Design review of a minibinder against Cgi121

The target is the KEOPS complex subunit Cgi121 from Candidatus Methanomassiliicoccus intestinalis: MSKVCVLGARGNFVIEELKGKLQEIGVLGLDPQMVCGKDHLLAAADCAQRAFATQHHICSTLAMETMLYASGERQIAKAAEKMSIKSPQEVALVIFDRDPQEVLTQLSLTLDDTLLEPSEEKMLRFGISQAELASVTASKKYDLVLEHVAFASLRNK

The starting binder has 90 residues: MSMSKKDKLIEELRKKLVKFLKKYGLKARAESLKAYSFEEYVDMLDAIGDSPAYIREKFKKRPEDFSEKDLEELLKIAEETIKAEEKRLQ

Structure prediction before any mutation:
């Protein structure tokens, strides 16, 4: 299984140019405002790797499969709209089998993992309502995001 | 507090979805379903069936316009959809 590294990064880039570079080197780049912790993306990447290992994947690349599960959506078009990079300065990266420092240097980005810190604002942005957050015990609020990932991954079992 | 027949049918749908989610280890999400609207239950059922907008296209109605008969039919669809997905997941 691929070695996975999840990190947040800052820069000053043209979004479409960064997306092109990311596609060329097989690195997934996402909107950090949709990312509720490193575990959110690590769980999504783990689901994607298992789907590829069992030939149950629906996307052609590990990066796209990871994005699908990270979004909690069951349709690629909705996942892409939700999770795509939206700031020319901030990105969340999922890196497969490559040196993270080399990737950051190649892309002219600076590490900033604080971009990945979870918050209720991010959960709301992700599509979890205030009523939903209030309906679960405080210790389970973060679990809602991970369970959206797991629900999406059930489709590909 | 007295519940209408529609409310009881919608509650029955919620219970079926809760049971499915718990069976597959999605406890926090199952707990959150009490905060879902009827439209959100329909969306989850379509997601389980991997058939986007199937229920909305079948009934051609907004969720608020469902009759008791529509809800009874929806519950039958939900049973069939969940059973099929559980079989697929075996």
């Amino acid at each position: 299984m691929s070695k996975v590294c999840v990190l947040g990064a800052r820069g000053n880039f043209v979004i479409e140019e960064l997306k092109g570079k990311l596609q060329e080197i097989g690195v997934l780049g996402l909107d950090p405002q949709m990312v509720c912790g490193k575990d959110h993306l690590l769980a999504a990447a783990d689901c994607a790797q298992r789907a590829f290992a069992t030939q149950h994947h629906i996307c052609s690349t590990l990066a796209m499969e990871t994005m699908l599960y990270a979004s909690g959506e069951r349709q690629i078009a909705k996942a892409a709209e939700k999770m795509s990079i939206k700031s020319p300065q901030e990105v969340a990266l999922v890196i497969f089998d490559r040196d993270p420092q080399e990737v950051l240097t190649q892309l002219s980005l600076t590490l900033d993992d604080t971009l990945l810190e979870p918050s209720e604002e991010k959960m709301l942005r992700f599509g979890i309502s205030q009523a939903e957050l209030a309906s679960v015990t405080a210790s389970k609020k973060y679990d809602l995001v991970l369970e959206h990932v797991a629900f999406a991954s059930l489709r590909n079992k | 507090m007295s519940m209408s027949k529609k409310d009881k049918l919608i509650e029955e749908l919620r219970k079926k979805l809760v049971k499915f989610l718990k069976k597959y280890g999605l406890k926090a999400r199952a707990e959150s379903l009490k905060a879902y609207s009827f439209e959100e239950y329909v969306d989850m059922l379509d997601a389980i069936g991997d058939s986007p907008a199937y229920i909305r296209e079948k009934f051609k109605k907004r969720p608020e316009d469902f009759s008791e008969k529509d809800l009874e039919e929806l519950l039958k669809i939900a049973e069939e959809t969940i059973k099929a997905e559980e079989k697929r997941l075996q």

The site is largely helical. On the target, Glu132, Lys140, Asp143 and Glu147 give it charged groups, Leu144, Phe151 and Leu154 supply hydrophobic surface, and Ser135 to Thr137 lead into a loop, with Arg74, Arg155 and Lys157 also at the site. All structures and binding changes here are computed, and none is measured. Each mutant is built on the best design so far, the incumbent, and compared with it.

The first mutant is Glu31Arg. In the binder's second helix, Glu31 rests against target Val136 and forms a salt bridge with Lys140. Predicted binding drops sharply, and the complex cannot be placed reliably. Arginine probably turns the attraction to Lys140 into repulsion.

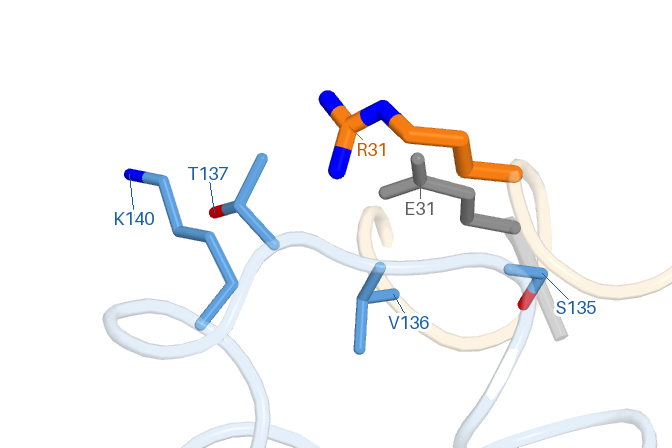
Glu31Arg beside target Val136, Thr137 and Lys140, with the old side chain gray, the new one orange and target residues blue. The close-ups each come from a single predicted structure, whose polar contacts are dashed; the description keeps to bonds found in a majority of the models.

Ala28Asp alters a residue of the same helix that lies against target Lys140, Asp143 and Leu144 and hydrogen bonds to Glu147 through its backbone. The computed call is strongly unfavorable, with no dependable binding geometry. A carboxylate is likely a poor fit in a close space bordered by two acids.

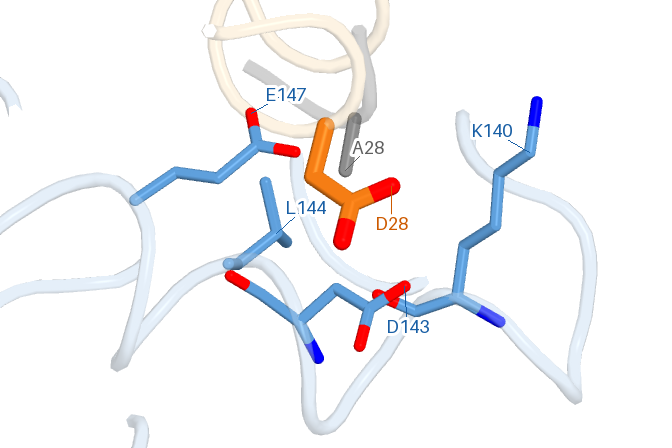
Ala28Asp, overlaid on the incumbent's pose, with target Lys140, Asp143, Leu144 and Glu147.

Lys22Glu and Ala35Gly come together. Lys22, in the first helix, has no lasting target contact, while Ala35, in the second, touches target Ala131 and Glu132. The predicted verdict is an improved binder, and the pair joins the incumbent. Glu22 also stays clear of the target, and Gly35 makes a backbone hydrogen bond to Ser135, which binder Lys34 releases. Binder Glu31 takes over packing against Lys140 from Ala28, and Ser32 reaches Leu144. Losing the methyl group may let the helix settle differently, though neither replacement is tested alone.

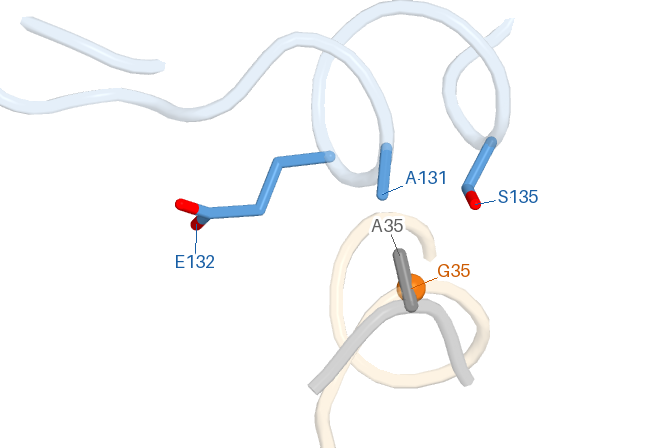
Ala35Gly with target Ala131, Glu132 and Ser135.

Tyr36Phe removes the hydroxyl from a binder loop residue that leans on target Glu132. By the model's reckoning, this mutant binds far more weakly, and its placement is uncertain. The hydroxyl seems to matter, perhaps by suiting the polar surroundings, but the packing contact alone does not explain the loss.

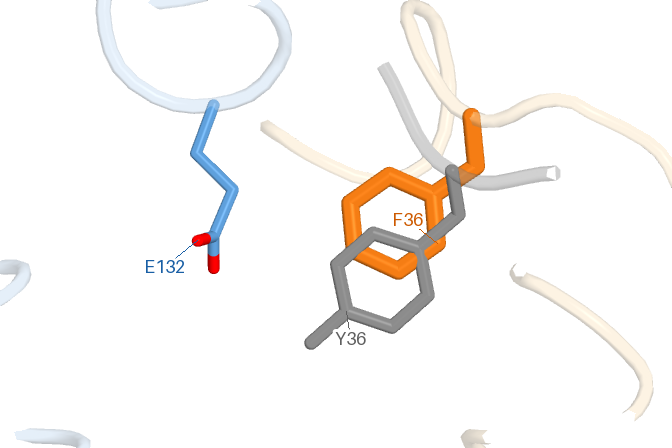
Tyr36Phe with target Glu132.

The next mutant combines Ile48Phe with Arg88His. Ile48, in the third helix, meets target Phe151, and Arg88, in the fifth, hydrogen bonds to the backbone of target Leu154, Arg155 and Lys157. The pair is predicted to leave the binder much less sticky, without a trustworthy complex. Histidine lacks arginine's reach and phenylalanine may crowd Phe151, so either could be responsible.

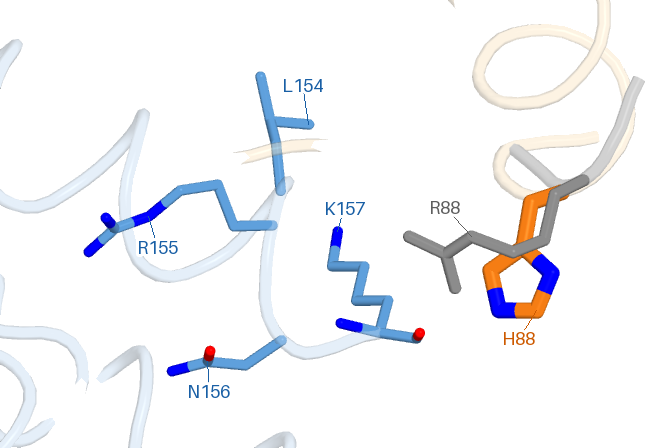
Arg88His with target Leu154, Arg155, Asn156 and Lys157.

Glu31Asp is paired with Tyr36Ser. Besides its contacts with Val136 and Lys140, Glu31 now hydrogen bonds to the side chain and backbone of target Thr137, and Tyr36 still lies on Glu132. Modelled binding falls steeply, and no clear arrangement emerges. Aspartate keeps the charge but may fall short of its partners, while serine gives up the ring. Their effects cannot be separated.

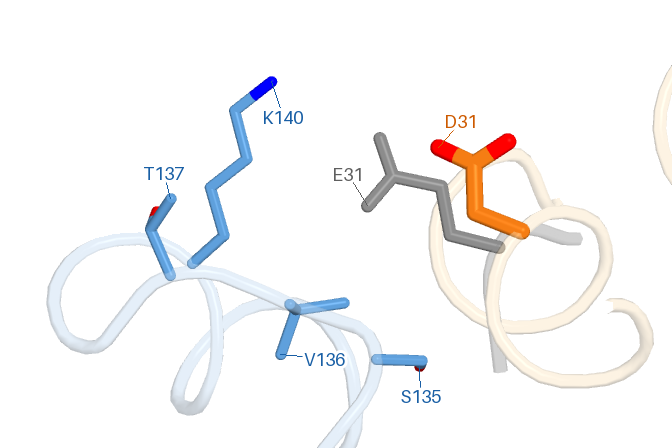
Glu31Asp with target Ser135, Val136, Thr137 and Lys140.

Asp46Trp replaces a third-helix residue that only grazes target Arg74. The prediction is heavily unfavorable, and the docking is unreliable. So slight a contact does not account for this, although losing an acid near arginine or exposing a large ring could contribute.

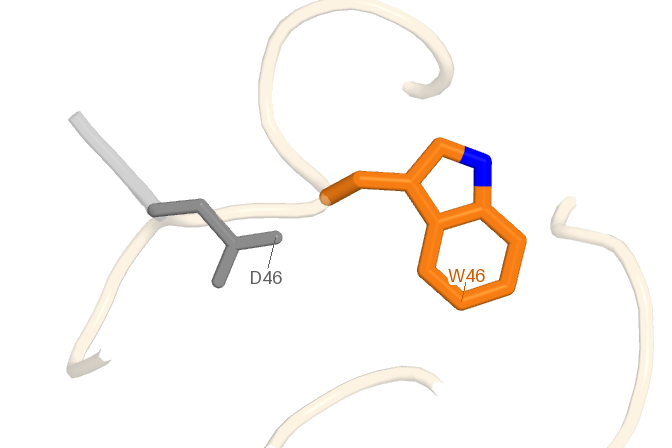
Asp46Trp, overlaid on the incumbent's pose, with no target residue near enough to draw.

Ile48Val trims one carbon from a binder side chain that touches target Phe151. The computed verdict is a badly impaired binder with no settled position. The trimming may loosen packing at Phe151 or within the binder itself.

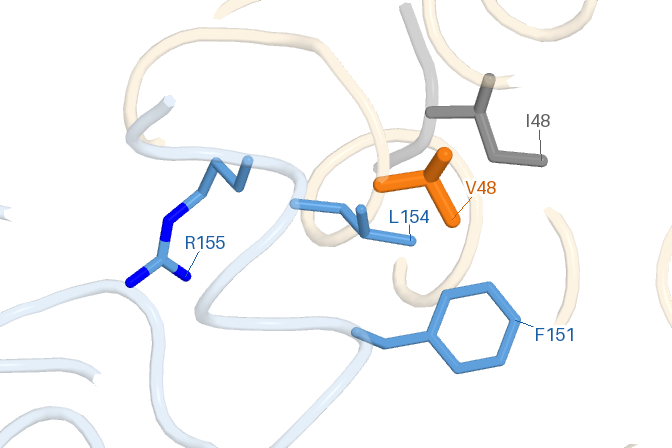
Ile48Val with target Phe151, Leu154 and Arg155.

Ala47Trp enlarges the neighboring residue, which sits against target Arg74 and Phe151 and makes a backbone hydrogen bond to Arg155. The model rates the mutant a far weaker binder and cannot seat it convincingly. The indole is probably too large for the space among these residues.

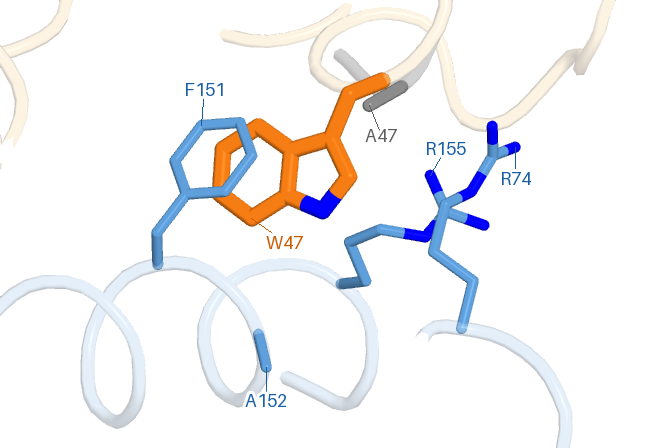
Ala47Trp, overlaid on the incumbent's pose, with target Arg74, Phe151, Ala152 and Arg155.

Lys34Leu arrives with Asp50Glu. Lys34, in the second helix, only brushes target Ser135, while Asp50, in a loop, packs and forms a salt bridge with target Arg155. Expected stickiness is greatly reduced, and the pose is unresolved. A longer acid could misalign the salt bridge, or leucine could suit its polar setting poorly, and the pair does not show which.

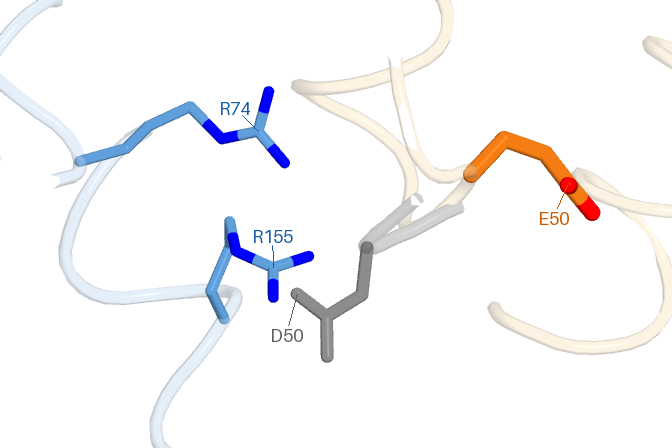
Asp50Glu, overlaid on the incumbent's pose, with target Arg74 and Arg155.

Leu21Phe and Ala47Leu change two binder residues that touch target Phe151, one from the first helix and the other, which also contacts Arg74 and Arg155, from the third. Predicted binding rises, and both replacements are carried forward. Phe21 keeps the Phe151 contact, and Leu47 packs against Phe151 and Arg155 without the earlier backbone hydrogen bond. Binder Met44 takes the place of Ile48 on Phe151, while binder Phe20 leaves Leu154 and Pro52 leaves Arg74. The pair plausibly encloses Phe151 better, with leucine fitting where tryptophan seemingly cannot, but the credit cannot be divided.

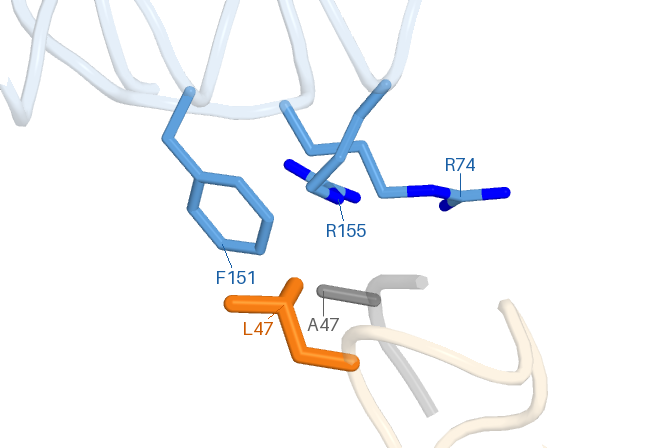
Ala47Leu with target Arg74, Phe151 and Arg155.

Glu31Asp is now combined with Gly35Ser. Glu31 engages target Val136, Thr137 and Lys140, and the Gly35 backbone bonds to Ser135. The modelled effect is strongly unfavorable, leaving no credible complex. The shorter acid may miss its partners, or serine may obstruct the approach to Ser135. Both mutants containing Asp31 carry another replacement, so its own cost is unknown.

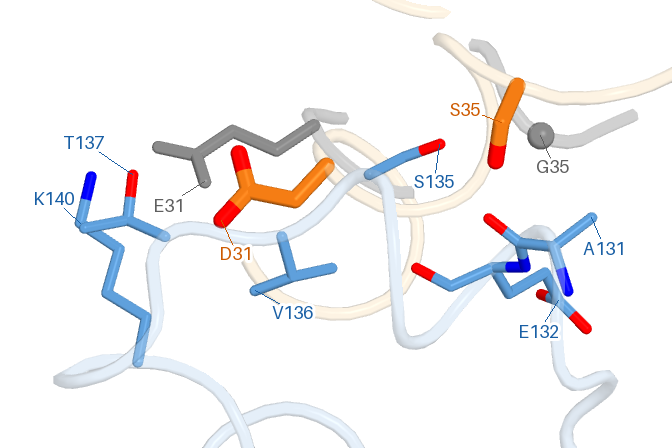
Glu31Asp and Gly35Ser, overlaid on the incumbent's pose, with target Glu132, Ser135, Thr137 and Lys140.

Arg29Thr shortens a second-helix residue that lies along target Leu144, Glu147 and His148, hydrogen bonding to His148 and, through its backbone, to Glu147. The verdict from the model is a better binder, which becomes the incumbent. Thr29 gives up the packing and the His148 bond, keeps the backbone bond, and adds a side-chain hydrogen bond to Glu147. A short hydroxyl side chain near the start of a helix seems well placed to help the backbone hold this carboxylate.

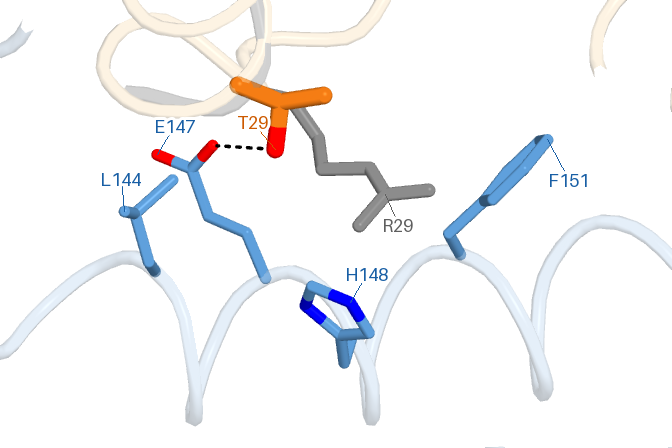
Arg29Thr with target Leu144, Glu147, His148 and Phe151.

Thr29Met is tried with Glu85Gln. Thr29 holds target Glu147 by backbone and side chain, whereas Glu85, in the fifth helix, has no persistent target contact. The mutant is reckoned to bind far more weakly, and its geometry is doubtful. Losing the hydroxyl is a plausible cause, though this pair cannot exclude an effect of Gln85.

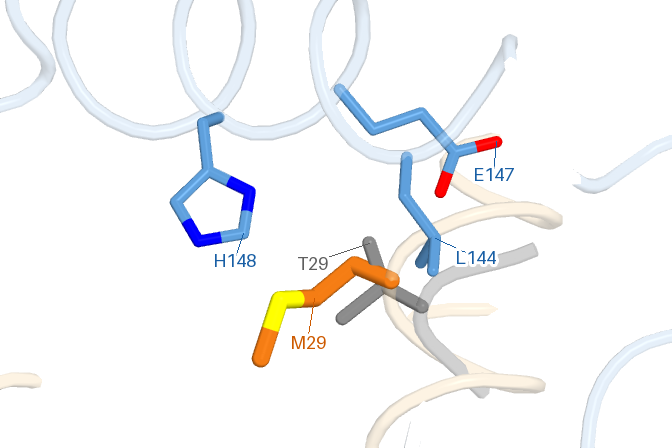
Thr29Met, overlaid on the incumbent's pose, with target Leu144, Glu147 and His148.

Glu31Leu and Ser32Trp alter adjacent binder residues. Glu31 contacts target Val136, Thr137 and Lys140, and Ser32 nestles against Glu132 and Leu144. The binder is computed to be far less sticky, with no reliable fit. Leucine cannot make the glutamate's polar bonds and tryptophan may overfill the serine's space, so either could do the damage.

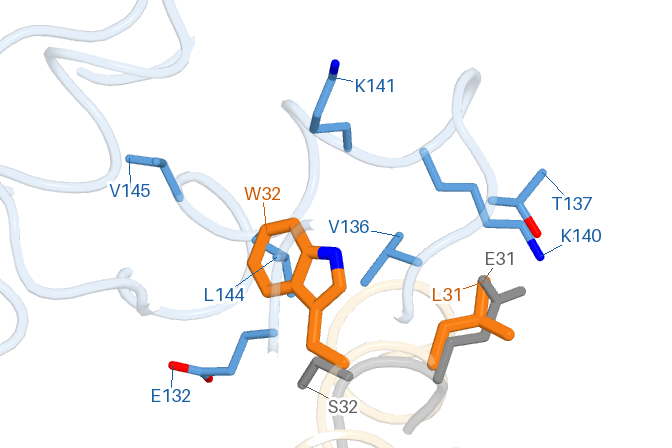
Glu31Leu and Ser32Trp, overlaid on the incumbent's pose, with target Glu132, Val136, Thr137, Lys140 and Leu144.

Thr29Met on its own again replaces the side chain that hydrogen bonds to target Glu147. Predicted binding drops markedly. Met29 retains the backbone bond and packs against Glu147, His148 and Phe151, but loses the side-chain bond. This replacement therefore suffices for a large loss without Glu85Gln. Arginine and methionine both pack more widely than threonine and fare worse, which suggests that the hydroxyl bond is worth more here than added surface.

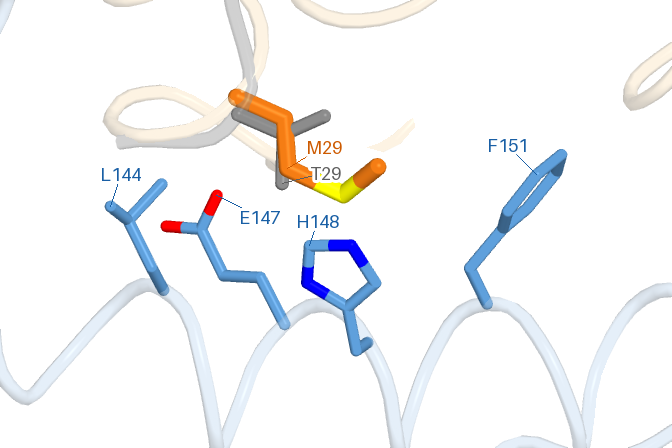
Thr29Met with target Leu144, Glu147, His148 and Phe151.

The best design overall carries Leu21Phe, Lys22Glu, Arg29Thr, Ala35Gly and Ala47Leu. It is predicted to bind far better than the starting binder, with a confidently modelled interface: MSMSKKDKLIEELRKKLVKFFEKYGLKATAESLKGYSFEEYVDMLDLIGDSPAYIREKFKKRPEDFSEKDLEELLKIAEETIKAEEKRLQ

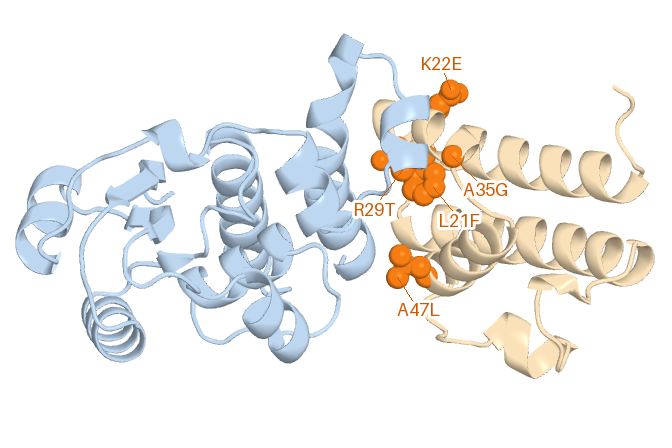
The final complex, with the target pale blue, the binder pale orange and side chains that differ from the start as orange spheres.

The predictions favor a binder that holds target Glu147 with the backbone of residues 27 to 29 and a threonine hydroxyl at 29. Along that helix they favor alanine at 28, a glutamate at 31 to reach target Thr137 and Lys140, and tyrosine at 36 against Glu132. The small Ser32 and Gly35 also belong to the best arrangement, although the evidence for them comes from paired replacements.

Around target Phe151, the predictions favor hydrophobic side chains of fitting size, here binder Phe21, Leu26, Met44 and Leu47, with the gain from Phe21 and Leu47 seen only jointly. Binder Tyr24 and Leu89 cover target Leu154, Arg88 bonds to the backbone of Leu154, Arg155 and Lys157, and Asp50 ends up paired with Arg74. The model argues against a positive charge at binder position 31, an acid at 28, methionine at 29 and tryptophan at 46 or 47. Even Tyr36Phe and Ile48Val carry large predicted costs where tested, so a conservative replacement should not be assumed safe at this site.